Single-residue variants of a minibinder against an AraC effector-binding domain

The binder covered a surface of helices, strands and loops on its target, an AraC effector-binding domain-containing protein from Bacillales. Aliphatic, aromatic and methionine side chains made up much of this surface, with polar and acidic groups among them. The 82-residue binder met it mainly through the third of its three helices. All structures and effects on binding described here were computed, not measured.

Target sequence: METRTVEVEEFKIKGYGLKGPLSEIPGKWDVLNTELAEKDIVVEESFGLCLAMKDAEIHYIAGIKSNLAERLQNIEEAVVPAGKFIVAKVEGGISGIQSAFNELMKMDGIQLRNSFSFERYIHAEGSDGYEIEVWLPIE

Starting binder sequence: SKEDLLSPEIQEIINTLREFFESVIEEAEDPKLKELLKRISKDSLEAAIDVALGNPGNVQPLEDGLLAILTVVMLIIMEANQ

Co-folded model of the target and the binder:
């Protein structure tokens, strides 16, 4: 498993937000991806922000860096505070998610801080594939 | 069933999702967590099938959304074990 610790400065994400059941998340990604394609907005990365969750209810944004979102309409903005993250690269798509989290749960000394966890999708130029990262806020 | 209308490739993605939920539900010891995961599993599988049926030939919305759901599910499990 490939993990790294990263400290980031504050950054802003704009996108299509959800306050509701997790099952509505795919629809928000559908809206984002459709709008980016229709407006010919090409991005190198996109983000899934988990702003808050309780039981099966989530406040979630599927979005991109705010400076790239100027032509998007009816979007929500979130500010990711500066701080430290542990980052796990997800290999093997969906089947790799469980493995990545199982490895993270085995790591001693990780203390999650009360901030936003997120997925980061990294799109390679001239390629159909993308890399997936899970970002967990740590002390 | 609706699932039978999907391509074999999409059916395999749905089966992977089903197996993921079966695993995390089986491993959960807290009855409240187990029941929450069962509800999320049912809702997520239904939504995934609906998204796939609404976007024939385009797997991108399905993959992005499922990765997000699974990430949130693992965050729920991690938080419960804290």
């Amino acid at each position: 498993m490939e993990t790294r610790t990263v400290e980031v400065e504050e950054f802003k994400i704009k996108g299509y937000g959800l306050k509701g059941p997790l099952s509505e998340i795919p629809g928000k990604w559908d809206v984002l991806n459709t709008e980016l394609a229709e407006k010919d907005i090409v991005v190198e990365e996109s983000f899934g922000l988990c702003l808050a969750m309780k039981d099966a209810e989530i406040h979630y944004i599927a979005g991109i860096k705010s400076n790239l979102a100027e032509r998007l309409q009816n979007i929500e903005e979130a500010v990711v505070p500066a701080g430290k993250f542990i980052v796990a690269k997800v290999e093997g798509g969906i089947s790799g998610i469980q493995s990545a989290f199982n490895e993270l749960m085995k790591m001693d000394g990780i203390q999650l801080r009360n901030s936003f966890s997120f997925e980061r999708y990294i799109h390679a130029e001239g390629s159909d594939g993308y890399e997936i990262e899970v970002w967990l806020p740590i002390e | 069933s609706k699932e039978d209308l999907l391509s074999p490739e999409i059916q395999e993605i749905i089966n992977t999702l089903r197996e993921f939920f079966e695993s995390v539900i089986e491993e959960a010891e807290d009855p409240k967590l187990k029941e929450l995961l069962k509800r999320i599993s049912k809702d997520s599988l239904e939504a995934a099938i609906d998204v796939a049926l609404g976007n024939p030939g385009n797997v991108q919305p399905l993959e992005d959304g499922l990765l997000a759901i699974l990430t949130v599910v693992m965050l729920i499990i991690m938080e419960a074990n804290q």

Each design made one change to the baseline, meaning the best binder up to that point.

The first design changed D to Q at position 64, in helix 3. The aspartate lay against target W29 and hydrogen-bonded to N33 and Y130, with a backbone hydrogen bond to Y121. Predicted binding improved greatly relative to the start, and this design became the baseline. The glutamine kept the interactions with target W29, N33 and Y121, exchanged the hydrogen bond to Y130 for one to S46, and rested against both tyrosines. A longer, neutral side chain probably reached S46 more easily and cost less to bury among aromatic rings than a carboxylate.

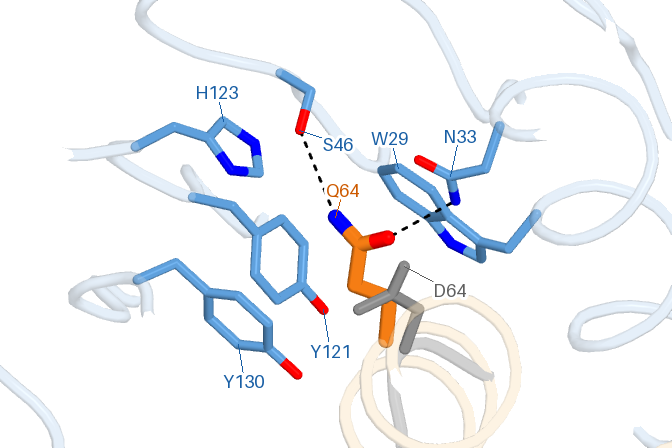
D to Q at position 64, with the old side chain in gray, the new one in orange, and target W29, N33, S46, Y121, H123 and Y130 in blue. Each close-up shows one of several predicted models, with close polar atoms joined by dashes; the description keeps to bonds found in a majority of the models.

N to Y at position 55 replaced a loop residue that hydrogen-bonded to target D30. Compared with the baseline, this binder showed about the same predicted affinity, and the change was not kept. The tyrosine also bonded to D30 and lay against it, so its ring apparently added little.

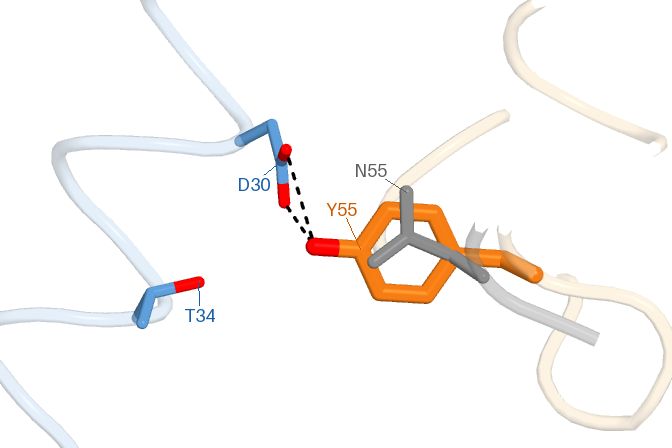
N to Y at position 55, with target D30 and T34.

In helix 1, V to N at position 24 altered a residue that only grazed target Q98. Following this change, the target was predicted to be bound about as well as by the baseline, which was retained. The asparagine formed a hydrogen bond to Q98 while binder S23 lost its own, suggesting an exchange with no net benefit.

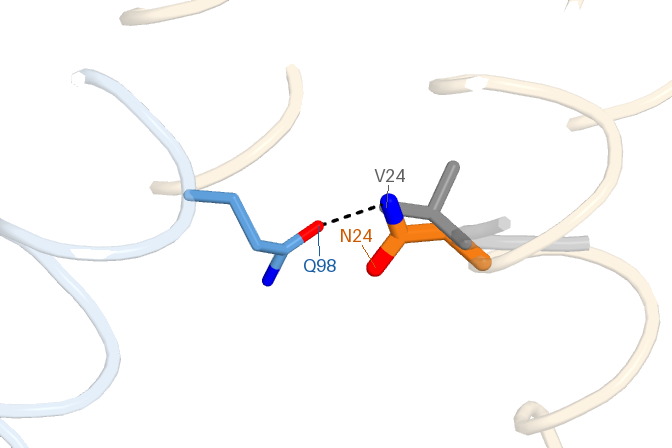
V to N at position 24, with target Q98.

E to K at position 63 reversed the charge of a helix 3 residue that hydrogen-bonded to target Y130. Modelled binding held, and the baseline stood. The lysine made only slight contact with Y130, but binder Q64 gained a backbone hydrogen bond to that tyrosine, which may have compensated.

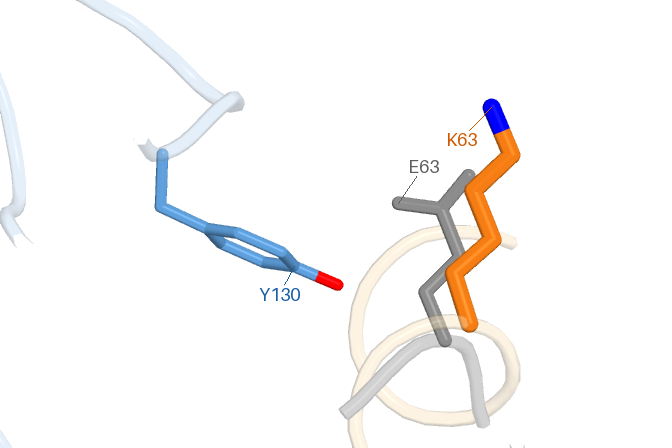
E to K at position 63, with target Y130.

Further along helix 3, L to R at position 66 replaced a leucine resting against target I94. The variant lost predicted affinity and was set aside. The arginine still touched I94, but binder S23 lost its hydrogen bond to target Q98, and binder Q60 and E63 lost interactions with target Y130. A charged group probably suited its nonpolar neighbour poorly and disturbed the surrounding contacts.

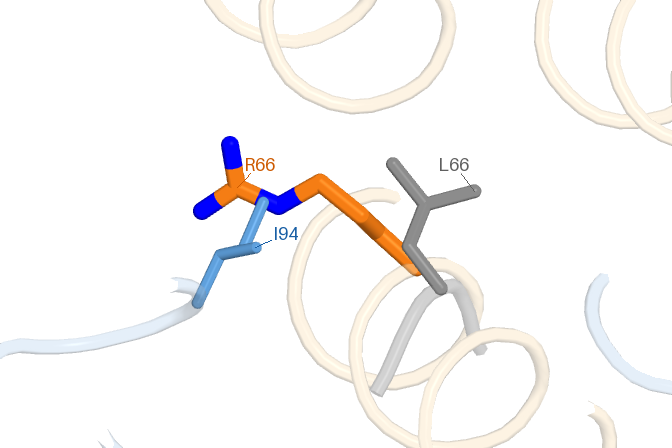
L to R at position 66, with target I94.

Q to G at position 60 removed a helix 3 side chain that hydrogen-bonded to target N33 and touched Y130. Predicted binding was essentially unchanged, so the glutamine stayed. The glycine scarcely reached Y130, while new contacts appeared elsewhere, including binder E63 with target I94 and binder V72 with target Y60. The glutamine's interactions therefore seemed replaceable.

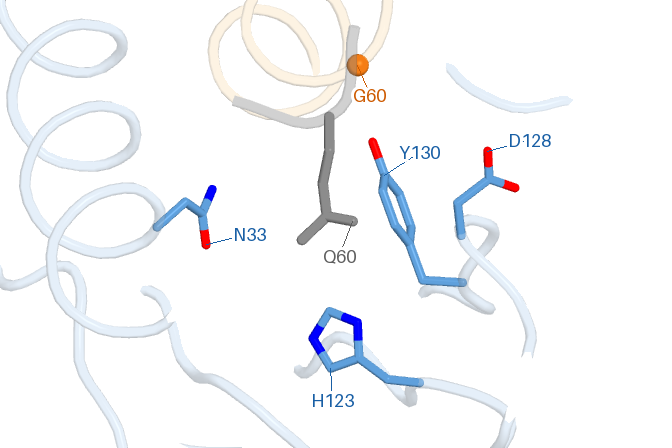
Q to G at position 60, with target N33, H123, D128 and Y130.

G to F at position 65 put an aromatic ring where helix 3 had lightly brushed target I25, P26 and W29. Compared with the baseline, this binder showed a loss of computed affinity and was not carried forward. The ring pressed against I25 and P26, and the binder shifted on the target. Binder F20 moved from target Q98 to F101, and binder S23 lost its hydrogen bond to Q98. The ring likely needed more room than the original arrangement allowed.

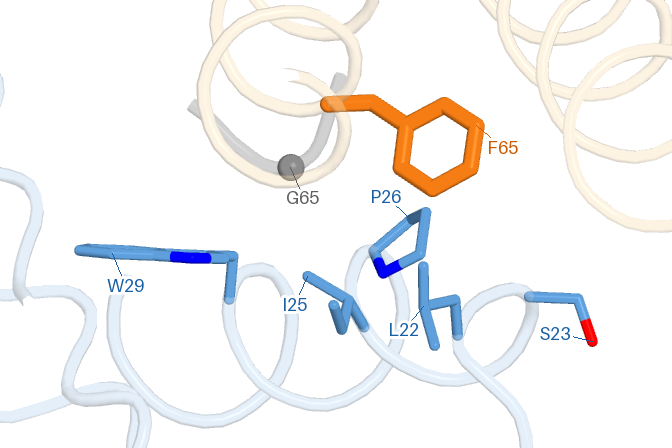
G to F at position 65, with target L22, S23, I25, P26 and W29.

M to N at position 74 shortened a helix 3 side chain that lay against target Q98 and F101. Following the change, the target was expected to be bound about as well as before, and the baseline remained. The asparagine kept the F101 contact but not the one with Q98, and binder S23 again lost its hydrogen bond. A long nonpolar side chain appeared unnecessary here.

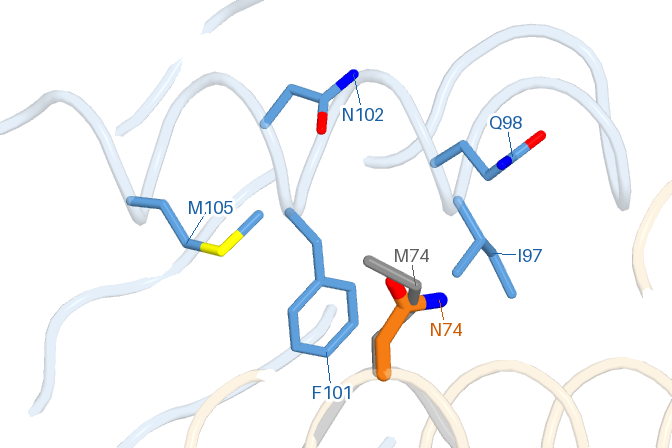
M to N at position 74, with target I97, Q98, F101, N102 and M105.

Early in helix 3, P to G at position 61 removed a ring that sat against target D30. Predicted binding improved, and the glycine joined Q64 in the baseline. It made only faint contact with target W29 and N33, but binder V51 and N55 now lay against D30, and N55 gained a hydrogen bond to target T34. Binder L66 and I69 lost contact with target I94 and I25, respectively. Removing the ring may have let the adjoining loop and the end of helix 2 settle closer to the target.

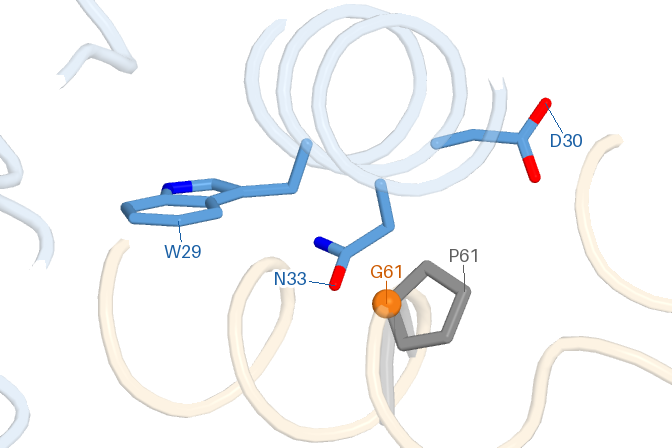
P to G at position 61, with target W29, D30 and N33.

In helix 2, L to E at position 36 replaced a leucine in contact with target D55. The variant suffered a large loss of predicted affinity and was dropped. The glutamate hardly reached target D55 and A56, and binder E79 lost contact with target M53. The likely cause was the loss of nonpolar packing together with a negative charge placed near an aspartate.

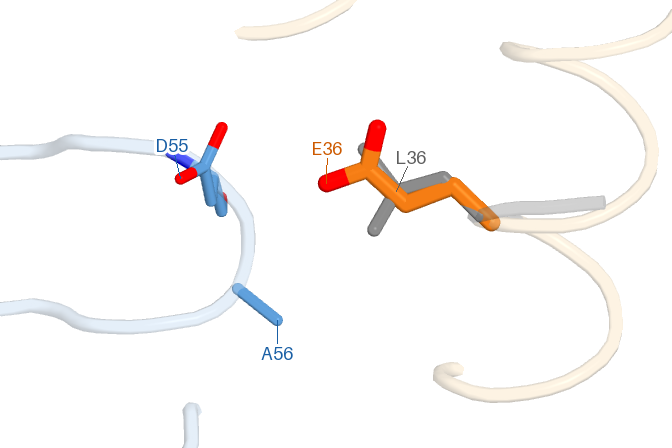
L to E at position 36, with target D55 and A56.

One helical turn away, R to D at position 39 reversed the charge of a residue in marginal contact with target A56. Computed binding was about level with the baseline, which was kept. The aspartate had no consistent target contact, suggesting that this position was too peripheral for its charge to matter much.

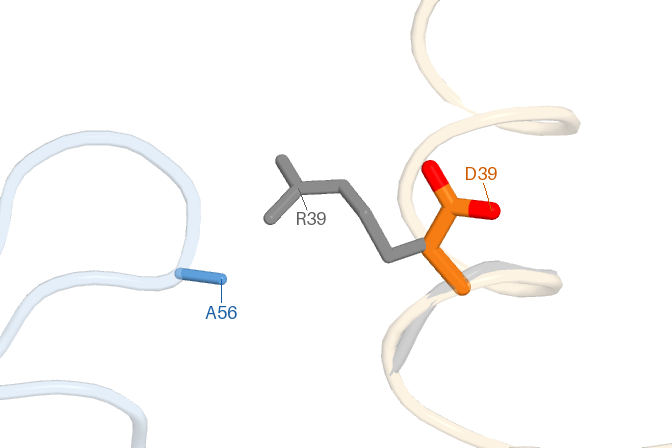
R to D at position 39, with target A56.

Q to Y at position 82 altered the binder's C-terminal residue, which only skimmed target L112. Against the baseline, this design showed no clear change in predicted affinity and was not adopted. The tyrosine hydrogen-bonded to the backbone of target I110, while binder Q60 lost its bond to target N33. A bond from a presumably mobile chain end may have been worth little.

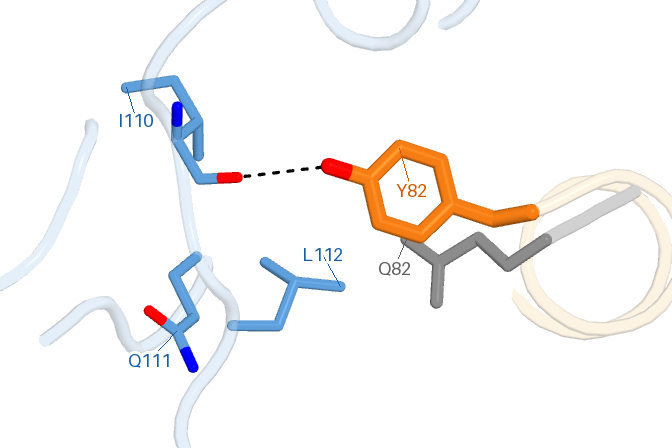
Q to Y at position 82, with target I110, Q111 and L112.

G to N at position 61 added a polar side chain where the glycine had lightly touched target W29 and N33. Following this change, the target was predicted to be bound less well, so the glycine stayed. The asparagine hydrogen-bonded to target D30 and N33, and further hydrogen bonds formed nearby. However, binder V51 no longer rested against target P26 or D30, nor binder N55 against D30. Both proline and asparagine ranked below glycine, suggesting that a side chain here obstructed close packing by its neighbours.

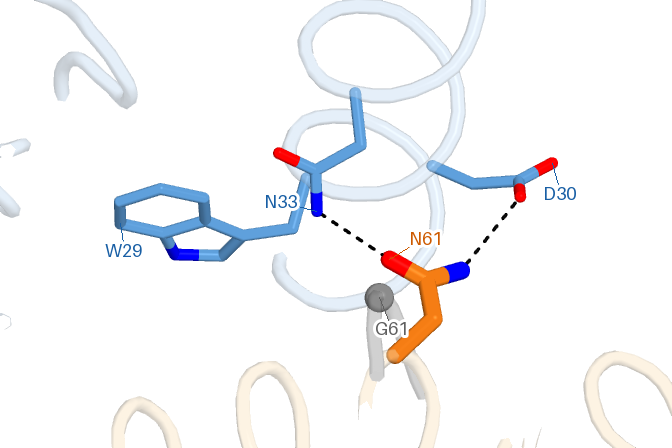
G to N at position 61, with target W29, D30 and N33.

Late in helix 3, I to E at position 76 replaced a residue lying against target M53. Binding held in the prediction, and the isoleucine was retained. The glutamate contacted target D55 and hydrogen-bonded to its backbone, but also brought two negative charges close together. These effects may have roughly cancelled.

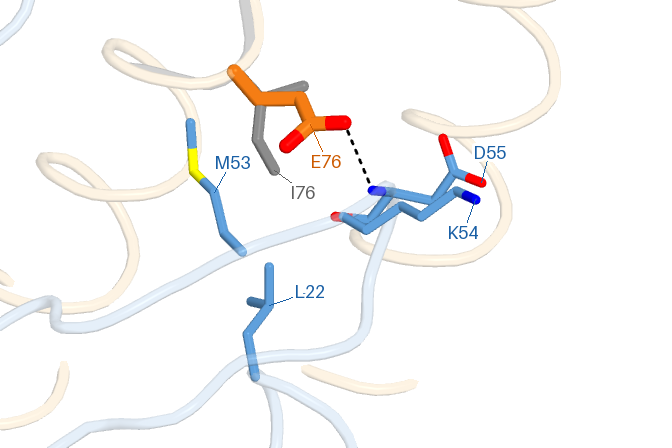
I to E at position 76, with target L22, M53, K54 and D55.

L to G at position 67 removed a helix 3 side chain that contacted target I94, I97, Y121, Y130 and I132. The variant gained predicted affinity and became the baseline. The glycine kept only slight contact with I94, I97 and Y121. Binder T16 gained a contact with target S95, while binder L70 lost one with target I94. The contacts did not explain the gain, although the leucine may have been crowded.

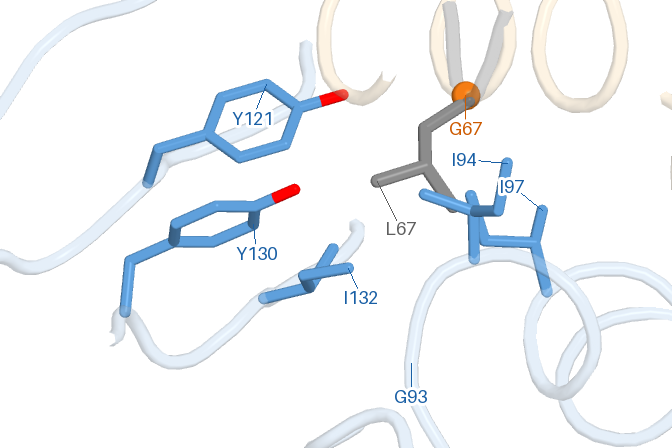
L to G at position 67, with target G93, I94, I97, Y121, Y130 and I132.

I to W at position 40 enlarged a helix 2 residue that touched target L22 and A56. Predicted binding was little changed, and the baseline stood. The tryptophan kept only the L22 contact, while binder V72 lost contact with L22 and binder E79 with target M53. The extra bulk seemed to displace existing contacts without extending the interface.

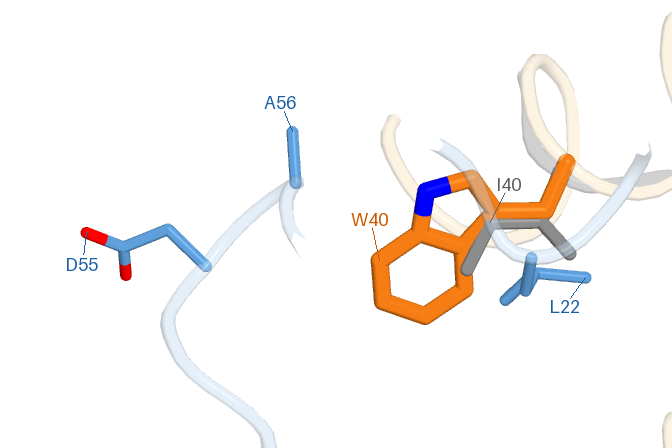
I to W at position 40, with target L22, D55 and A56.

The best design overall combined D to Q at position 64, P to G at position 61 and L to G at position 67. It was predicted to bind far better than the start, and its interface was modelled with confidence.

Final binder sequence: SKEDLLSPEIQEIINTLREFFESVIEEAEDPKLKELLKRISKDSLEAAIDVALGNPGNVQGLEQGLGAILTVVMLIIMEANQ

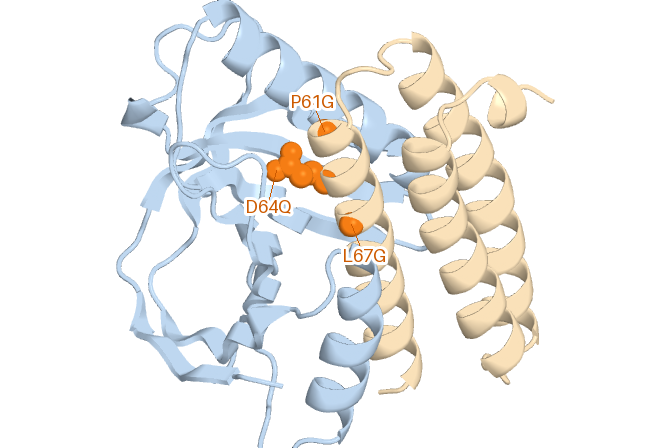
The whole final complex, with the target in pale blue, the binder in pale orange and the side chains that differ from the start as orange spheres.

Overall, the predictions favored an interface carried by helix 3. Its largely nonpolar face placed binder A68, I69 and V72 against target L22, P26, I58 and Y60, and binder T71, L75 and M78 around target F101, although these positions were not varied. At position 64, neutral glutamine was strongly preferred to aspartate, hydrogen-bonding to target N33 and S46 amid aromatic rings. Glycine was favored over the larger residues tried at positions 61, 65 and 67, and leucine over the charged residues tried at positions 36 and 66. Positions 24, 39, 40, 55, 60, 63, 74, 76 and 82 each tolerated one substitution without clear benefit. The predictions argued against an acidic side chain at position 36 or 64, arginine at position 66, and added bulk at the three glycine positions, even where that bulk brought more contacts or hydrogen bonds.